Interviewer: The target is a MarR family DNA-binding transcriptional regulator from Actinomycetes: MSSEREELVARLIDASRALSTETVMFHTAIAERQGLSAVETKAMDYLARFGPLTPKQLSERSGLAPASVTALIDRLERKGTVKRTPHPRDRRRLLVELNPEYARSIAPLWDHLIQQVRELCATYSDEQLALVADFTVEAARITHEAAARLTDR

The starting binder is a nanobody: QVQLQESGGGLVQAGGSLKLSCTASGLTFSDYSVGWFRQIARKKREFVASIIFLGNFTNYLDSVKGRFIISRDDAKNTLYLQMNSLKPEDTAVYYCAASLGWFGARSEEQYAYWGQGTQVTVSS

Structure prediction before any mutation:
């Protein structure tokens, strides 16, 4: 591996860590404006990323105990950030999903960042953007698996 | 209760065009990430196109990019898929779908609400 290649890999690792830090800081700032705890914010992020989930799925993905997830969903529902809806294939089960009214209310908080991202992306070719997107997807998968190994019980 | 209904499918010759529509009751499309998927025979549903709720970014399956155009008319609460330069391999049942997920709207597991599908058949 060339010295230049090792430097590029180091830059990618450093940049990825910096981006992760700033992403967390941004989500924390939104959560503070919305009166959400860290645990509540984590649950909202899973729902935003994966769409509607059963309480069991939310427990499995988040690592939270089932009793904790039930109480968490109750709190979020009282705050108007989520709602329970009938499961499309088993009406005796419920899905938890973001409340569309809440999602609409926080969308403006993202406006400035989205605009800056659009401007940044405009300086790149389609091929370059596709490469960055592909790398980022794989990096997220690797990071998720690495985190799972640390919490493996 | 949410209902999505596709229309506009049919038989068309290769090189032709069709415009699919999806109407919704029980939800407002502008509050959701919305998309089109297709299913060939017994295969897994394949992502075709989406509009992401946050930022209204559009995504397309590589093989349809430049030929298909997803759009939404908020006044009519209707999602569209304009399909041009159709090929026999575009033959499938096309589904409309909606999700509150704001990332990764390419996976069918991220969509909670689905229509019944409309058949598109492209003859050679």
């Amino acid at each position: 591996m060339s010295s230049e290649r090792e430097e590029l890999v180091a830059r990618l690792i450093d940049a990825s860590r910096a981006l992760s830090t700033e992403t967390v800081m941004f989500h924390t700032a939104i959560a503070e404006r919305q009166g959400l705890s860290a645990v509540e914010t984590k649950a909202m992020d899973y729902l935003a990323r994966f769409g509607p989930l059963t309480p069991k799925q939310l427990s499995e993905r988040s690592g939270l105990a089932p009793a904790s997830v039930t109480a968490l969903i109750d709190r979020l529902e009282r705050k108007g950030t989520v709602k329970r809806t009938p499961h499309p294939r088993d009406r005796r089960r419920l899905l938890v999903e973001l409340n569309p009214e809440y999602a609409r209310s926080i969308a403006p908080l993202w406006d400035h960042l989205i605009q800056q991202v659009r401007e940044l992306c405009a300086t790149y070719s389609d091929e370059q953007l596709a490469l960055v997107a592909d790398f980022t997807v794989e990096a997220a998968r690797i990071t998720h698996e690495a985190a799972a190994r640390l919490t493996d019980r | 209760q949410v209902q999505l209904q596709e229309s506009g499918g049919g038989l068309v010759q290769a090189g032709g065009s069709l415009k699919l529509s999806c109407t919704a009751s029980g939800l407002t499309f502008s509050d959701y990430s919305v998309g089109w998927f297709r299913q060939i025979a017994r295969k897994k549903r394949e992502f075709v196109a989406s509009i992401i709720f946050l930022g209204n970014f559009t995504n397309y399956l590589d093989s349809v990019k430049g030929r298909f155009i997803i759009s939404r008319d908020d006044a009519k609460n209707t999602l569209y898929l304009q399909m041009n330069s159709l090929k026999p391999e575009d033959t499938a049942v096309y589904y409309c779908a909606a999700s509150l997920g704001w990332f990764g709207a390419r996976s069918e597991e991220q969509y909670a609400y689905w229509g019944q599908g409309t058949q598109v058949t492209v003859s050679s």

Where do they meet?

Designer: The binder's CDR2 lies against the target's helical stretch from A103 to R118. CDR3 reaches target A48, P52, E97, L98 and W110, while CDR1 meets target P100 and R104. Numbering is sequential along each chain, not by an antibody scheme. All structures and binding effects here are computed, not measured.

Interviewer: Each trial changes the reference, the best binder so far. Does W102L/A105M sacrifice binding strength?

Designer: No, predicted strength improves, and this becomes the reference. In CDR3, leucine keeps the backbone hydrogen bond to target A48 but trades tryptophan's contacts with I106 and W110 for L98. Binder M105 has no steady partner, so leucine may simply fit better, though neither change is isolated.

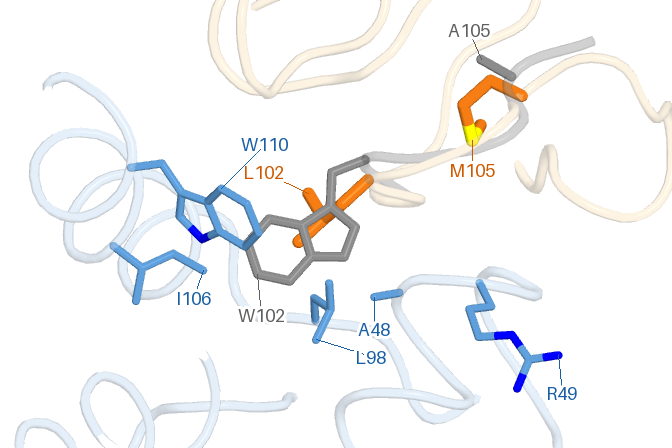
W102L/A105M near target A48, L98, I106 and W110, with old side chains gray, new ones orange and target residues blue. Dashes in these pictures mark polar contacts in a single prediction; the discussion ignores those that don't recur across predictions.

Interviewer: Is S99D/L100M neutral for binding?

Designer: No, it's predicted to be detrimental. In CDR3, aspartate loses serine's light touch on target P52, and methionine loses target A103. Binder L102 and F103 also lose contacts with target A48, suggesting a shifted loop.

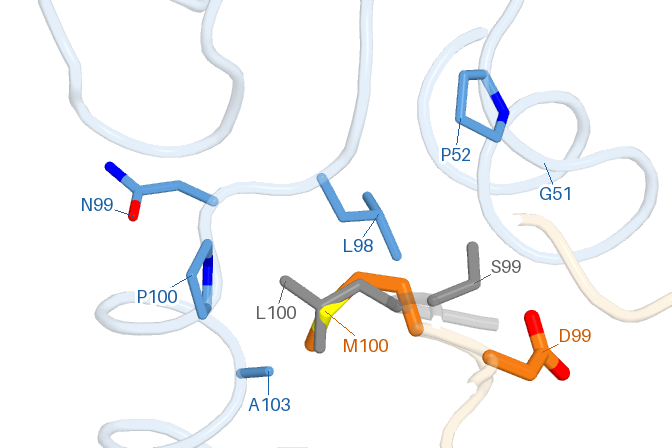
S99D/L100M near target P52, L98, P100 and A103.

Interviewer: Where does L54F/S99Y land relative to the reference?

Designer: Far below it in predicted binding. Binder L54, in CDR2, normally rests against target A107 and W110, and binder S99 grazes P52. The aromatic replacements may be too bulky, but this variant has no reliable placement to show why.

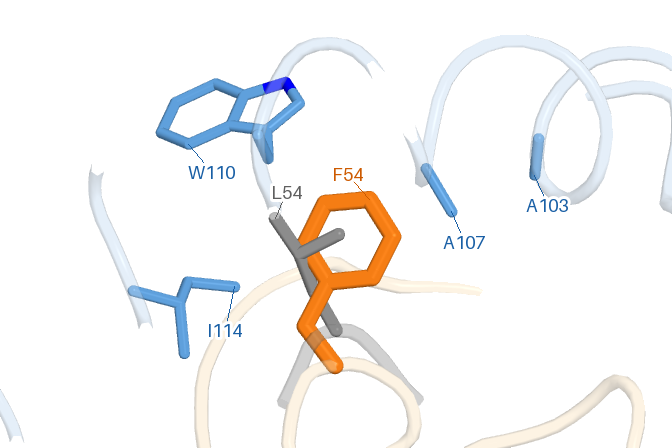
L54F near target A107, W110 and I114.

Interviewer: Could L54V/G101A give a tighter hold?

Designer: No, the modelled hold is looser. Valine keeps target W110 but exchanges A107 for I114. In CDR3, alanine adds a methyl where glycine skims target L47 and A48, and also brushes F50 and G51. Either change could be responsible.

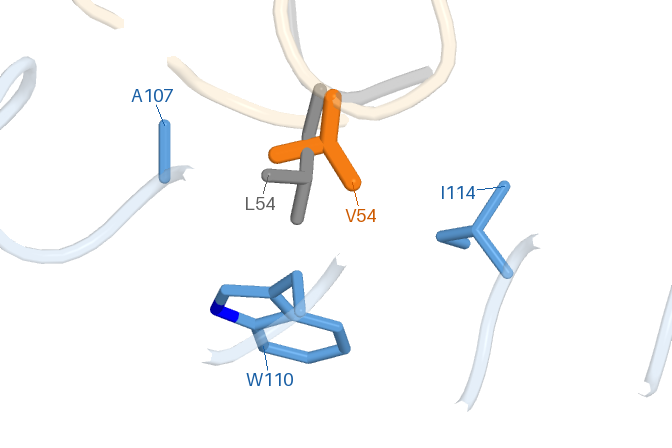
L54V near target A107, W110 and I114.

Interviewer: What would you anticipate from L54I alone?

Designer: A decline in predicted binding. Isoleucine meets target A107 and W110 just as leucine does, so the contacts don't explain it. Branching nearer the backbone may fit less well.

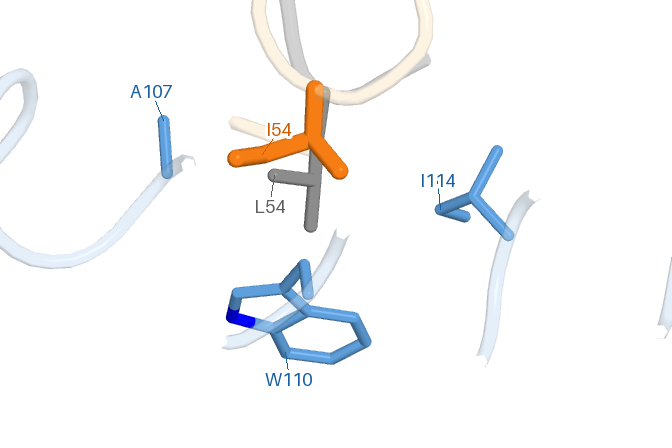
L54I near target A107, W110 and I114.

Interviewer: I only have budget for improvements. Does L102V qualify?

Designer: It doesn't; computed binding goes down. The backbone bond to target A48 survives, but packing against A48 and L98 disappears. Valine, one carbon shorter, probably cannot reach.

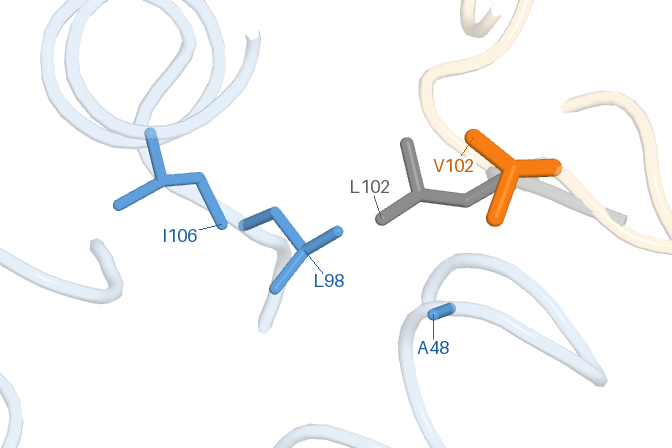
L102V near target A48, L98 and I106.

Interviewer: Does Y32I/L54Y sacrifice strength?

Designer: Yes, a great deal, by prediction. The changes replace a CDR1 ring lightly touching target K83 and P100, and the leucine against target A107 and W110. The variant's position is too uncertain to assign new contacts or blame.

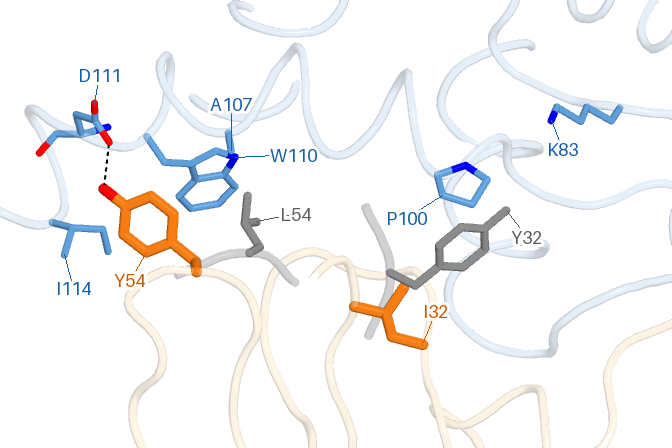
Y32I/L54Y near target K83, P100, A107 and W110.

Interviewer: Is S99E/L100F neutral?

Designer: No, it's predicted to be very detrimental. Glutamate leaves target P52 and just grazes A48, while phenylalanine keeps target L98 and P100 but loses A103. Binder L102 and F103 again lose contacts with target A48. Burying a charge or accommodating a ring could displace the loop.

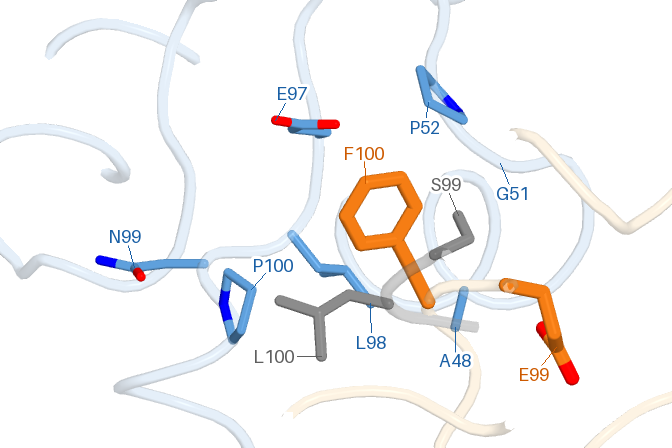
S99E/L100F near target A48, P52, L98 and P100.

Interviewer: Where does L100A land against the reference?

Designer: Above it in predicted binding, so it is carried forward. Alanine gives up target P100 and A103, keeps L98 and gains E97, while binder F53 picks up target R104. A smaller side chain may let CDR3 settle against the target's strand.

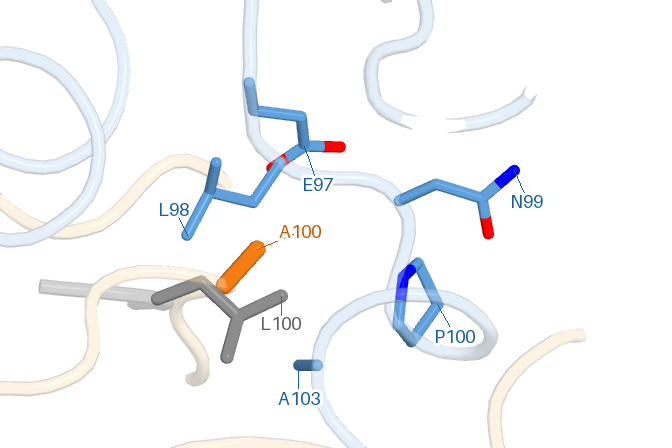
L100A near target E97, L98, P100 and A103.

Interviewer: Could F57L/F103Y tighten the hold?

Designer: No, the expected hold stays similar, and the reference stands. In CDR2, leucine loses the ring's contact with target I114 and only brushes R118. In CDR3, tyrosine gains a hydrogen bond to target D45 but loses W110 and the backbone bond to A48. Gains and losses may cancel.

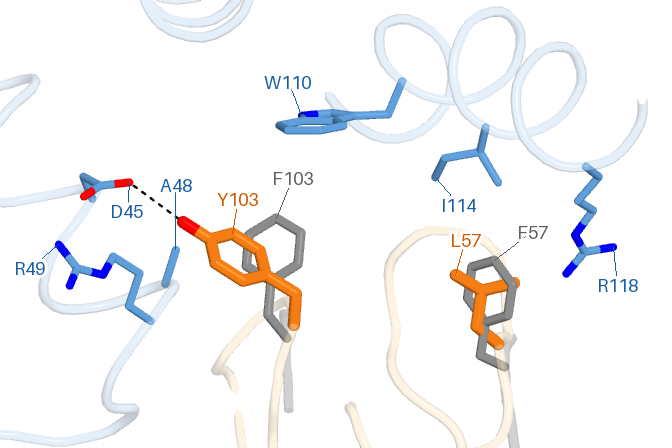
F57L/F103Y near target D45, A48, W110, I114 and R118.

Interviewer: What would you expect from Y113R?

Designer: Essentially no change in predicted binding, so it isn't kept. The CDR3 tyrosine's hydrogen bond and packing with target E97 give way to a salt bridge, and binder F53 loses target R104. Either partner seems to suit that carboxylate.

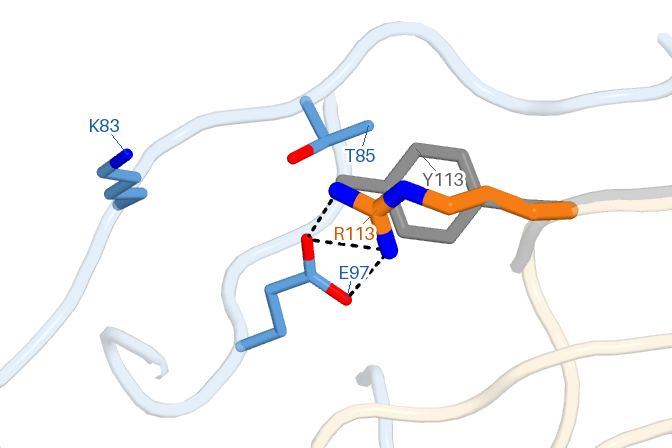
Y113R near target K83, T85 and E97.

Interviewer: Does F103W earn a place in my budget?

Designer: It doesn't; computed binding is flat. Tryptophan retains target W110 and the backbone bond and packing with A48, but drops R49. The larger ring offers no evident advantage.

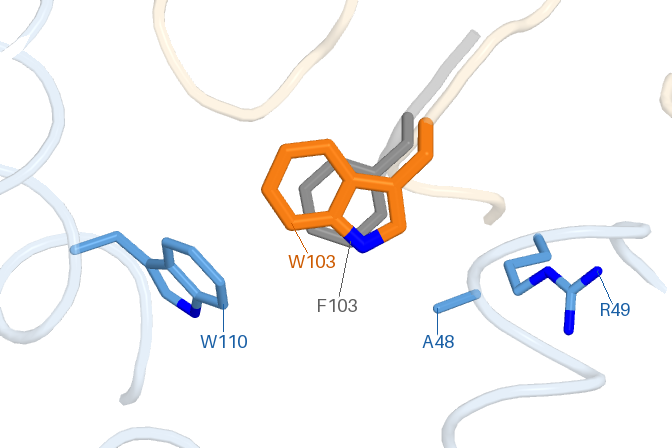
F103W near target A48, R49 and W110.

Interviewer: Does S99L/F103M cost binding strength?

Designer: Yes, predicted strength falls. Leucine makes fuller contact with target P52, but methionine keeps none of the ring's contacts with A48, R49 and W110. Binder L102 also leaves target A48 for A103 and I106. The new packing apparently cannot make up for those losses.

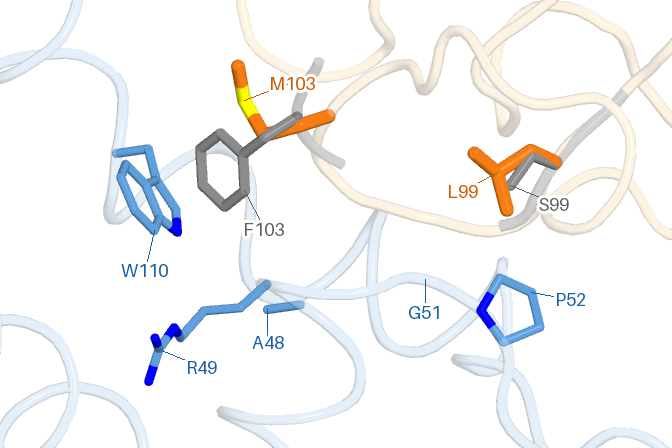
S99L/F103M near target A48, R49, P52 and W110.

Interviewer: Is G55E/F57M a neutral pair?

Designer: No, it's modelled as detrimental. In CDR2, glutamate preserves the backbone bond to target R118 and touches I114, but brings negative charge near D111. Methionine keeps target R118 and loses I114. Repulsion, the missing ring or both could account for it.

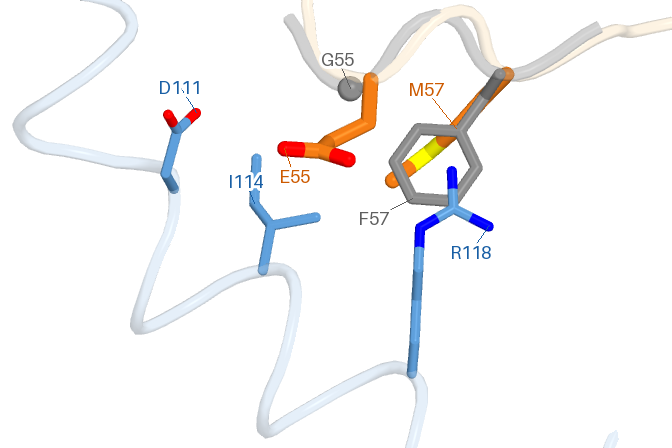
G55E/F57M near target D111, I114 and R118.

Interviewer: Where does F57R/G101E land?

Designer: Far below the reference in predicted binding, with no trustworthy bound arrangement. Arginine could be repelled by target R118, where the ring sits, and glutamate could crowd the space by target L47, A48 and G51. Both ideas are inferences from the old contacts.

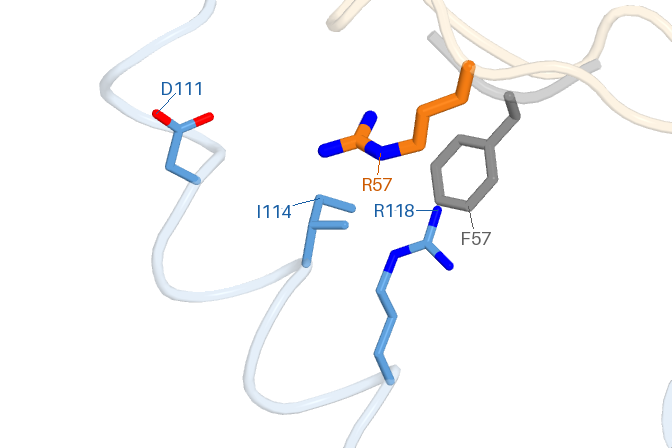
F57R near target D111, I114 and R118.

Interviewer: Could F57Y/L102A give a tighter hold?

Designer: No, a looser one is predicted. Tyrosine adds a hydrogen bond to target R118 but loses I114, and binder F53 and L54 both leave target A107. Alanine keeps only the backbone bond to target A48, as valine does, again suggesting that this position needs reach.

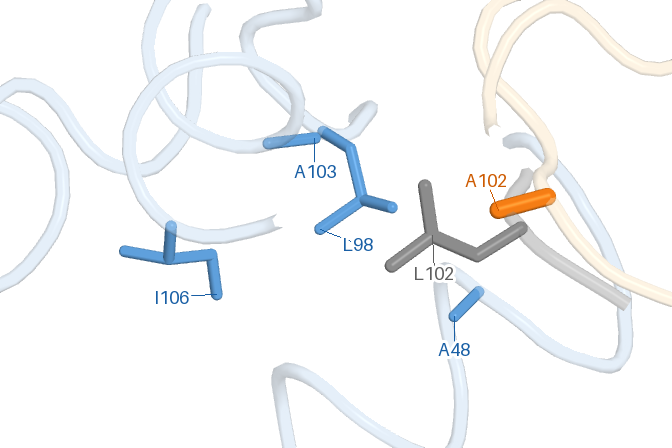
L102A near target A48, L98 and I106.

Interviewer: What would you anticipate from A100G/G104E?

Designer: An improvement in predicted binding, making this the reference. Glycine replaces alanine's packing against target E97 and L98 with a backbone hydrogen bond to E97. Binder position 104, previously without a steady partner, now brushes target R49, whose charge complements glutamate. Binder Y113 gains a hydrogen bond to target K83, although binder F103 and Q110 lose theirs to the backbone of target A48 and R49. Flexibility or charge may help, but neither change is isolated.

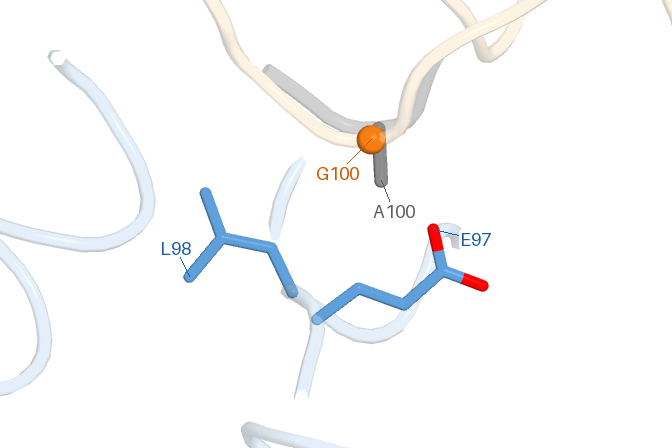
A100G near target E97 and L98.

Interviewer: Which design comes out best overall?

Designer: The one carrying L100G/W102L/G104E/A105M, predicted to bind far better than the start: QVQLQESGGGLVQAGGSLKLSCTASGLTFSDYSVGWFRQIARKKREFVASIIFLGNFTNYLDSVKGRFIISRDDAKNTLYLQMNSLKPEDTAVYYCAASGGLFEMRSEEQYAYWGQGTQVTVSS

Its interface is modelled with confidence. Binder M105 now lies against target F50, and binder E108 forms a salt bridge with target R89, though framework R45 brings a like charge near that same arginine.

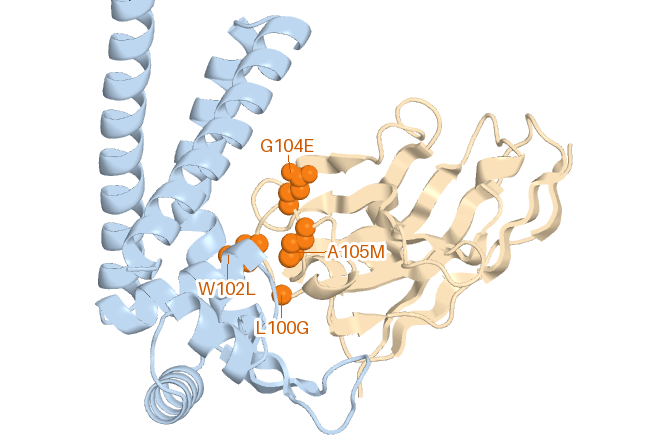
The whole final complex, with the target pale blue, the binder pale orange and side chains that differ from the start as orange spheres.

Interviewer: So what does this target want from a binder?

Designer: The predictions favor hydrophobic packing supported by backbone hydrogen bonds. In CDR2, binder F53, L54 and F57 cover target A103, A107, W110 and I114, while binder G55 bonds to target R118. Leucine is favored at 54, where even isoleucine falls short.

In CDR3, they favor glycine or alanine at 100, leucine at 102 to span target A48 and L98, and an aromatic ring at 103. Position 113 accepts tyrosine or arginine as a partner for target E97. Glutamate at 104 and methionine at 105 belong to improved designs, with their separate contributions unknown.

The predictions argue against side chains shorter than leucine at binder 102. They also discourage larger residues at 99 and 101, aromatics at 54, and like charges facing target D111 or R118, though those warnings rest on paired changes.